Designing a minibinder for a DUF1573 domain-containing protein

How does a small protein grip a surface where oily side chains lie among polar groups and loop backbone? That is the problem posed by this site on a DUF1573 domain-containing protein from Eubacteriales. All structures and binding effects here are computed predictions, not experimental results.

Target sequence: MNPFSFNEFQDQVDEVLIRHKSILDILTKLQESSSKINRAVAKSVTDCGCIQVHSQKQSAPTDISFSELQNYLTNHVEGYLCDVCKEKIGEEISNNIFYIAALCNTFNINIDDMLANYASQLKTLGTYGLL

Starting binder: GNPLDEKFKGLNKFDQLVQAVILLLKMSAAGTVSPREMREFLEFIRKILEEKGGDEFFSRAMEEVARQMGMSSEEAKTIQRYLYELIEYFLDQ

Folding the sequences together gives this model.
């Protein structure tokens, strides 16, 4: 039982990434993998149909608090991903994260440290109701 | 006019900025700030920052906010950065 850590993942990525050591290759792979995520989500609508995207203007009463505003907003998605689409989208997300880790390895950026700092910032904003 | 001008009349600009940020944070933490009120706070803050010029004045004010509210220096820096983002979002900067 070892919890997942980006330290371990970054080491694994560094061990296996031989053919794409150039930062230029990593940058192009980041763009490619991000587009594949978007396409996999789009295919869940256009090729599978397990989810639907519906048009609705985001609207809310003007006299409510920011904390209440979220109750009136929609993500515009109806339905749930089937197992096949979920697996495909998860694979594309994992591939994108692989190249994010490769970028971080190139510049000696520790993902766990950066995410811990980011989470601390989110907690501060949440404490003061700014989210 | 902005109602915060009357609320804080008699204070110098440094104290106006400190007290406006403190009030905004207390109201927002309590969930009592509307989008209209947020715009009024952000306009008031932006006007002071334009008159006094630059991040150093804002940073000194945020140090005093942190002292009065018992927040850490890192928390104050986070809030200061996010207030700039809110100003852009709500005031189209």
């Amino acid at each position: 039982m070892n919890p997942f850590s980006f330290n371990e993942f970054q080491d694994q990525v560094d061990e296996v990434l031989i053919r794409h050591k150039s930062i230029l290759d990593i940058l192009t792979k980041l763009q490619e993998s991000s587009s594949k995520i978007n396409r996999a989500v789009a295919k869940s609508v256009t090729d599978c149909g397990c989810i639907q995207v519906h048009s609705q203007k985001q609207s809310a009463p003007t006299d409510i608090s920011f904390s209440e505003l979220q109750n009136y907003l929609t993500n515009h998605v109806e339905g749930y991903l089937c197992d096949v689409c979920k697996e495909k989208i998860g694979e594309e997300i994992s591939n994108n994260i692989f190249y994010i880790a490769a970028l971080c390895n190139t510049f000696n950026i520790n993902i766990d440290d950066m995410l811990a700092n980011y989470a601390s910032q989110l907690k501060t904003l949440g404490t003061y109701g700014l989210l | 006019g902005n109602p915060l001008d009357e609320k804080f009349k008699g204070l110098n600009k440094f104290d106006q900025l400190v007290q406006a940020v403190i009030l905004l944070l207390k109201m927002s933490a309590a969930g009592t700030v509307s989008p209209r009120e947020m715009r009024e706070f952000l306009e008031f803050i932006r006007k002071i920052l334009e008159e006094k010029g630059g991040d150093e004045f804002f940073s000194r004010a945020m140090e005093e906010v942190a002292r009065q509210m018992g927040m850490s220096s890192e928390e104050a820096k986070t809030i200061q950065r996010y207030l700039y983002e809110l100003i852009e979002y709500f005031l189209d900067q």

The site joins two stretches of the target, Pro61 to Leu73 and Gln121 to Leu131. Each variant is made from, and compared with, the best design so far, called the parent.

1. What does I79N do in binder helix 5, where isoleucine rests against target Thr124 and Tyr128? The variant scores far below the parent, and the model cannot place it reliably. A polar amide is probably a poor substitute for hydrocarbon beside the tyrosine ring.

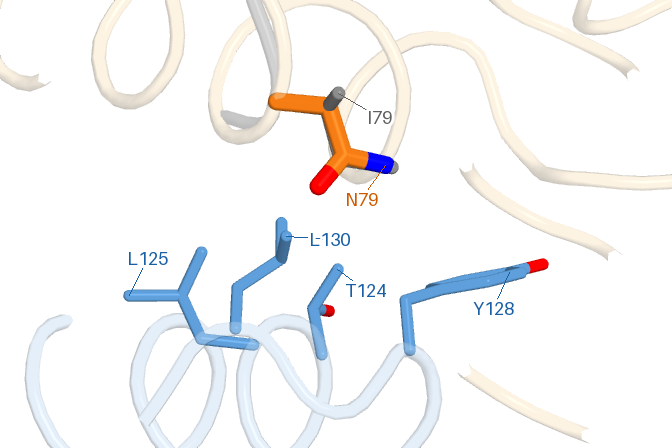
I79N laid onto the parent's pose, with the old side chain gray, the new one orange, and target Thr124, Leu125, Tyr128 and Leu130 blue. Dashes in these pictures mark polar contacts in a single prediction; a bond that most other predictions lack is treated as absent in the text.

2. Binder Pro35, in helix 3, only grazes target Thr62, Ile64 and Phe66; how does P35V fare? By the model it is far more likely to bind, and it becomes the parent. Valine nestles against target Thr62, Ile64 and Leu69, and its backbone hydrogen-bonds to that of Ile64. Proline lacks a backbone NH, so supplying one plausibly helps. Elsewhere, binder Arg36 now meets target Thr62, and binder Leu25 and Ile79 reach target Leu130.

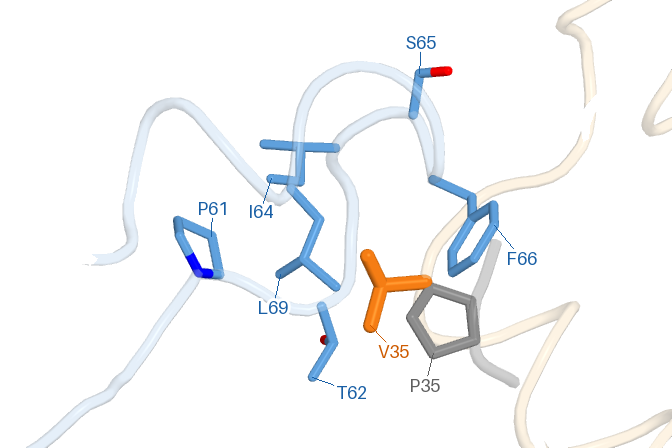
P35V with target Thr62, Ile64, Phe66 and Leu69.

3. What follows from S28W in helix 2, where the binder's serine hydrogen-bonds to the backbone of target Tyr128 and Gly129? The mutation is predicted to be strongly deleterious. No dependable pose emerges, perhaps because the hydroxyl is gone and an indole cannot fit so near the target's main chain.

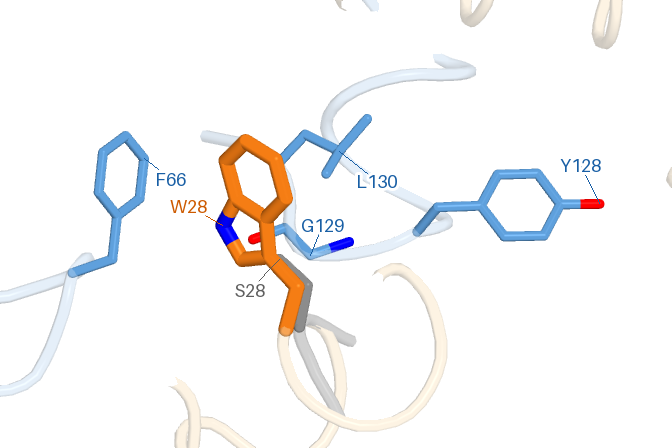
S28W with target Phe66, Tyr128, Gly129 and Leu130.

4. How does E75D, shortening a helix 5 side chain that touches target Thr124, affect the binder? It is predicted to be neutral, so Glu75 stays. Aspartate keeps the contact and adds a hydrogen bond to Thr124, but binder Thr78 and Ile79 lose touch with that residue, which may cancel any gain.

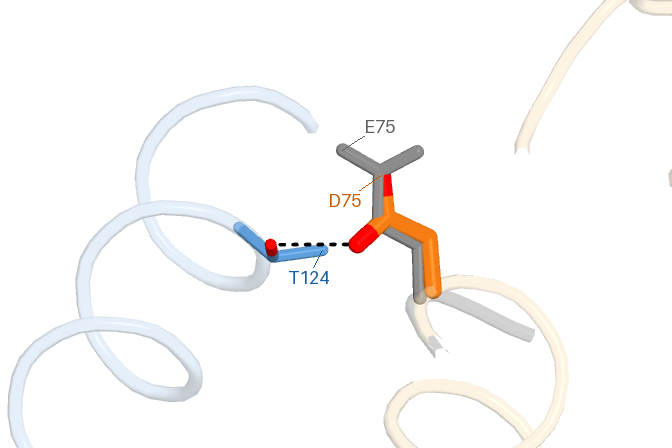
E75D with target Thr124.

5. Binder Ile79 now lies against target Thr124, Tyr128 and Leu130; what happens with I79Y? This variant scores far below the parent. Tyrosine keeps those partners, adds target Leu125 and hydrogen-bonds to the Thr124 backbone, so the contacts do not explain the result. Crowding by the larger ring is one possibility.

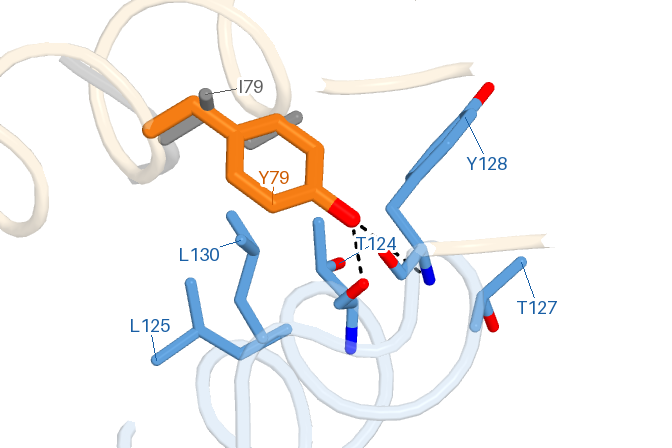
I79Y with target Thr124, Leu125, Tyr128 and Leu130.

6. What about Y82R, replacing a helix 5 tyrosine that leans on target Leu125, Leu130 and Leu131? It scores above the parent and is carried forward alongside P35V. Arginine still lies against Leu125 and Leu130, and it hydrogen-bonds to the backbone of Leu130 and Leu131. Its hydrocarbon stem likely suits the leucines while its charged tip suits the oxygens at the end of the target chain. Binder Arg36 also gains a hydrogen bond to target Thr62, and binder Leu86 meets target Phe66.

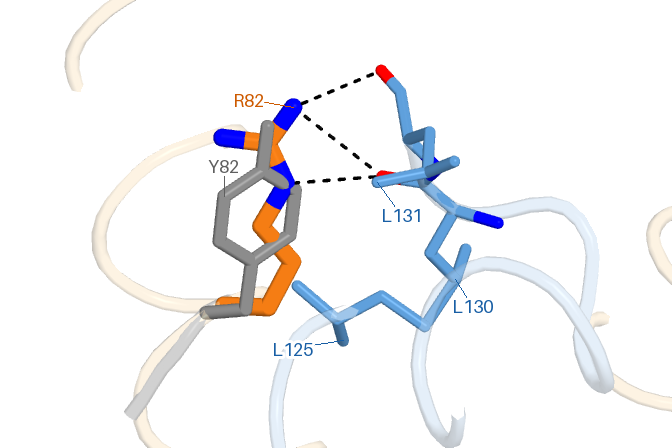
Y82R with target Leu125, Leu130 and Leu131.

7. Binder Ser34 sits in a loop, skimming target Thr62 through Phe66; what does S34T change? The variant scores about level with the parent and is not kept. Threonine makes closer contact with target Asp63 and Ile64, but the extra methyl group apparently contributes little.

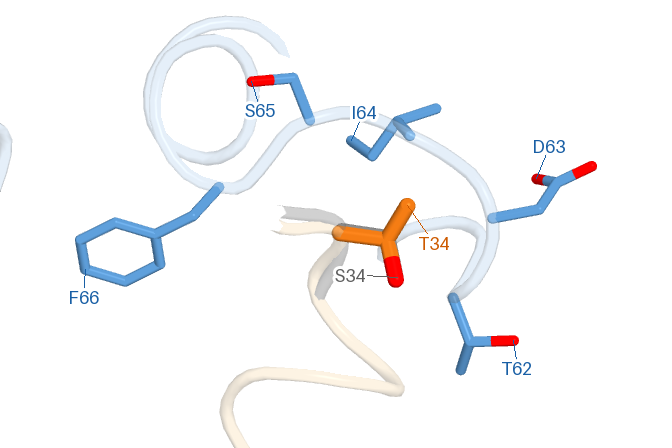
S34T with target Thr62 through Phe66.

8. How does R82L fare, given that the binder's arginine touches target Leu125 and Leu130 and bonds to the backbone of Leu130 and Leu131? Binding becomes far less likely, by the model. Leucine retains the packing but not the hydrogen bonds, and binder Leu25 and Ile79 lose target Leu130. Binder Ser28 trades packing for a hydrogen bond at target Gly129. Arginine's bonds may help hold the target's tail in place.

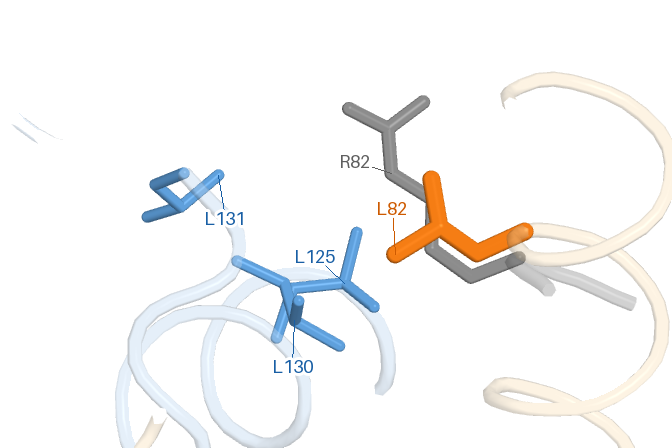
R82L with target Leu125, Leu130 and Leu131.

9. In helix 5, binder Thr78 fits against target Gln121, Thr124 and Leu125; what is the effect of T78Q? The model predicts it to be deleterious. Glutamine gains a hydrogen bond to Thr124 but gives up Leu125, suggesting that threonine's compact nonpolar contact is worth more.

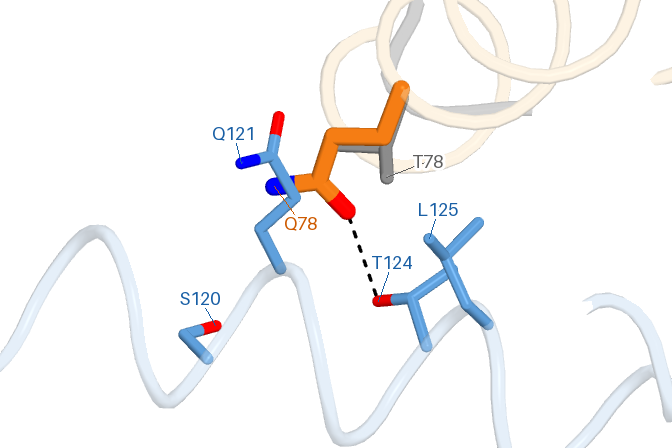
T78Q with target Gln121, Thr124 and Leu125.

10. What does E75H do where the binder's glutamate meets target Thr124? It scores far below the parent. Histidine touches and hydrogen-bonds to Thr124, as aspartate did, so local contacts do not explain the difference. Binder Arg36 loses a hydrogen bond to target Thr62, and binder Arg82 its packing against target Leu130. Removing the negative charge or adding a ring may unsettle the wider interface.

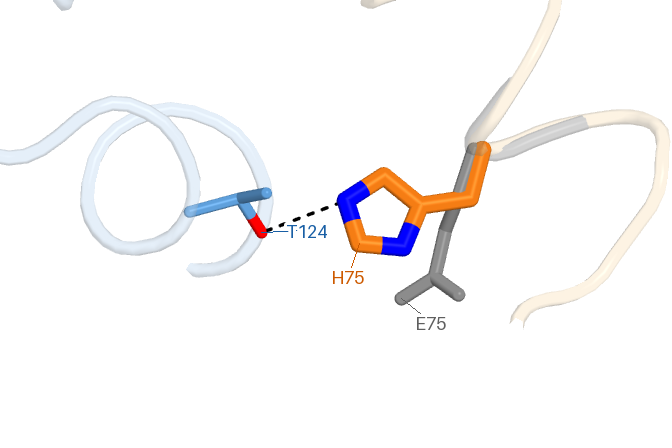
E75H with target Thr124, the parent laid onto the variant's pose.

11. How does I79R compare with the binder's isoleucine, set among target Thr124, Tyr128 and Leu130? The variant is far less likely to bind, by the model, and its placement is uncertain. Together with asparagine and tyrosine, arginine suggests that this spot needs a nonpolar side chain of moderate size.

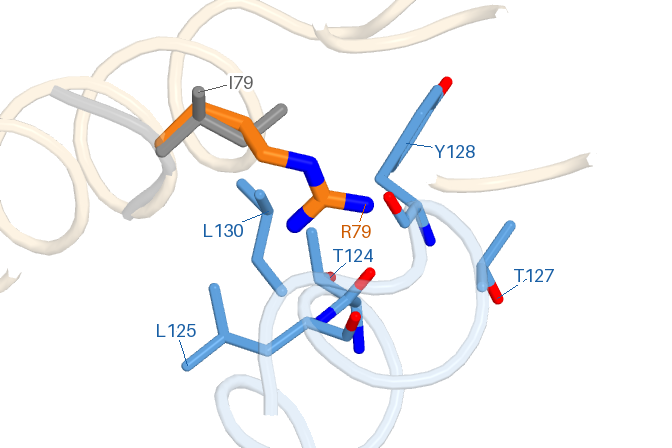
I79R laid onto the parent's pose, with target Thr124, Leu125, Tyr128 and Leu130.

12. What happens when R82F puts a ring in place of the arginine that engages target Leu125, Leu130 and Leu131? The result scores below the parent. Phenylalanine covers Leu125 and Leu130, but its inability to hydrogen-bond to the target backbone is a likely cost. Binder Leu86 also parts from target Phe66.

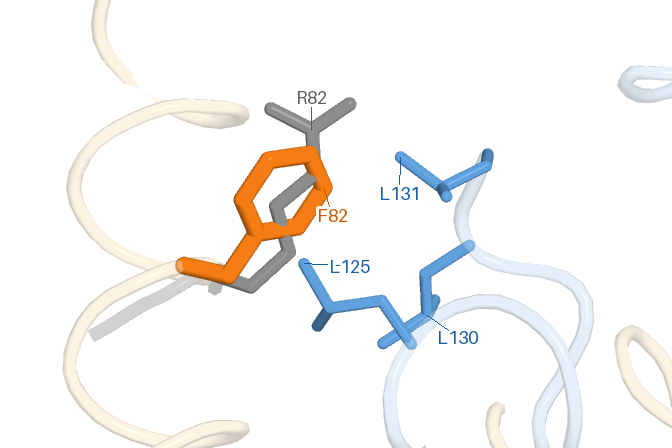
R82F with target Leu125, Leu130 and Leu131.

13. Binder Leu86, in helix 5, contacts target Phe66; how does L86V perform? The mutation is predicted to be deleterious. Valine makes no lasting contact with the target, probably because it is too short. Binder Ala29 also loses its backbone bond to target Tyr128, and binder Arg82 its packing against target Leu130.

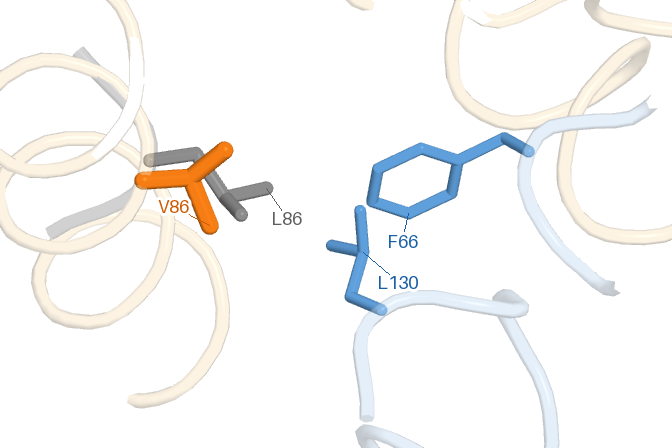
L86V with target Phe66 and Leu130.

14. What comes of Y89E, at a helix 5 tyrosine that merely brushes target Leu69 and Leu73? By the model, this variant is less likely to bind. Glutamate finds no consistent partner. The contacts say little about why, though a charge may be unwelcome near those leucines.

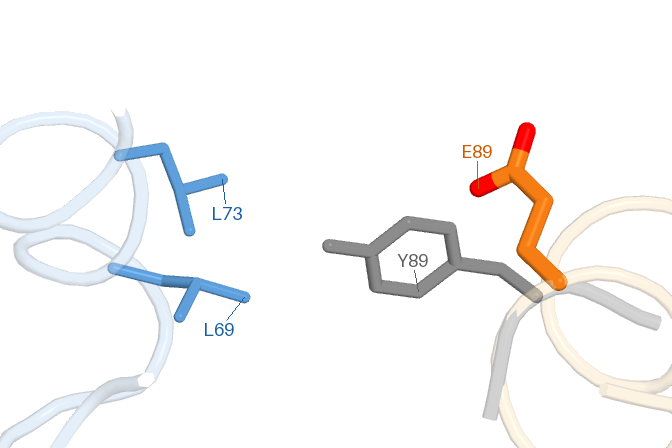
Y89E with target Leu69 and Leu73.

15. Binder Leu25, in helix 2, presses against target Tyr128 and Leu130; what does L25K do? It scores far below the parent, and the model settles on no clear complex. Burying a charged amine between these side chains is probably too costly.

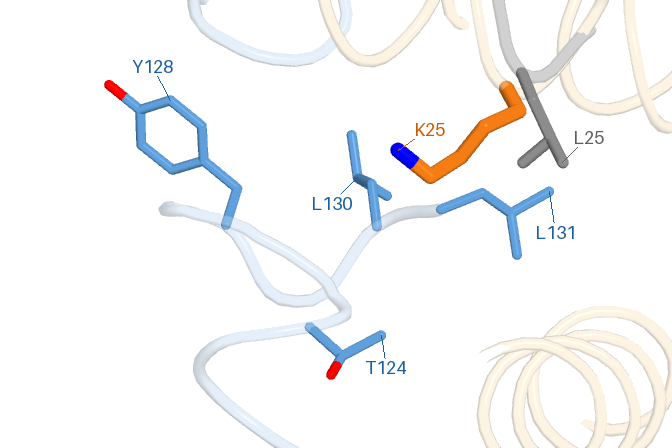
L25K with target Thr124, Tyr128, Leu130 and Leu131.

16. How does the binder respond to R82D, reversing the charge of the residue that contacts target Leu125, Leu130 and Leu131? The predicted effect is deleterious. Aspartate touches only Leu125, and binder Leu25 and Ile79 again lose target Leu130. The missing hydrogen-bond donors are a likely cause, although the contacts do not show why leucine fares worse still.

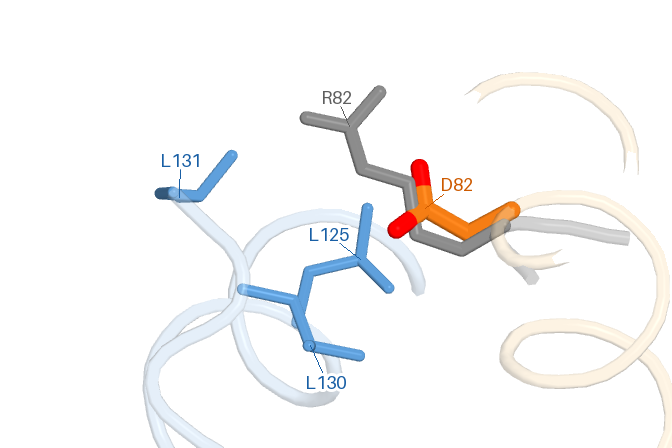
R82D with target Leu125, Leu130 and Leu131.

17. What is the effect of M38D in helix 3, where the binder's methionine lies against target Phe66? The model finds binding far less likely and offers no reliable pose. A short carboxylate presumably cannot replace a flexible nonpolar chain against an aromatic ring.

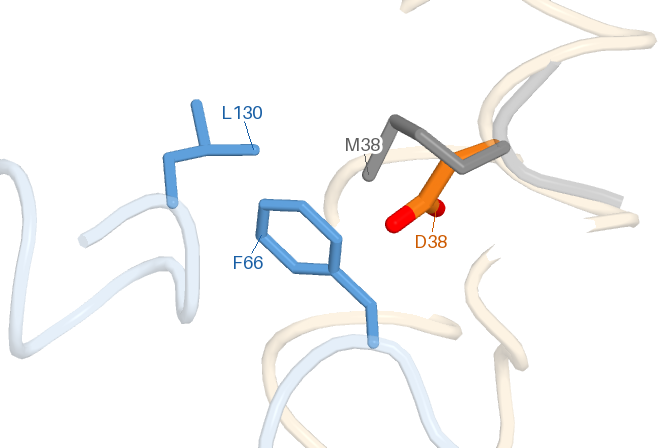
M38D laid onto the parent's pose, with target Phe66 and Leu130.

The best design overall carries P35V/Y82R. It scores far above the starting binder, and its interface is predicted with confidence.

Its sequence: GNPLDEKFKGLNKFDQLVQAVILLLKMSAAGTVSVREMREFLEFIRKILEEKGGDEFFSRAMEEVARQMGMSSEEAKTIQRRLYELIEYFLDQ

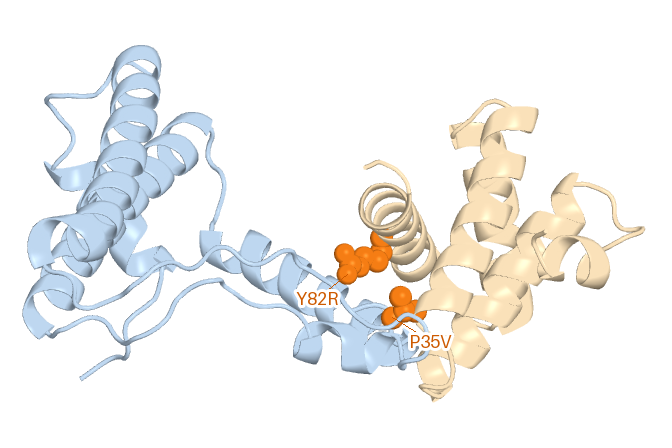
The whole final complex, with the target pale blue, the binder pale orange and the P35V/Y82R side chains as orange spheres.

The predictions favor a binder that covers two nonpolar patches on this target. Against target Tyr128 and Leu130, they favor medium-sized aliphatic side chains, as in binder Leu25 and Ile79, with compact Thr78 beside target Leu125. Around target Phe66, they favor nonpolar side chains with enough reach, as in binder Met38 and Leu86.

They also favor hydrogen bonds to the target's backbone around these patches. Binder Val35 pairs its main chain with target Ile64, small Ser28 bonds to target Tyr128, and Arg82 reaches target Leu130 and Leu131. At binder position 75 either acidic residue serves, and at 34 either serine or threonine.

By the model, the things to avoid in the binder are charge at 25, 38 or 79, a polar amide at 79, bulky rings at 28 or 79, proline at 35, histidine at 75 and glutamate at 89. Extra contacts alone are a poor guide: none of the variants that add a hydrogen bond to target Thr124 scores above its parent.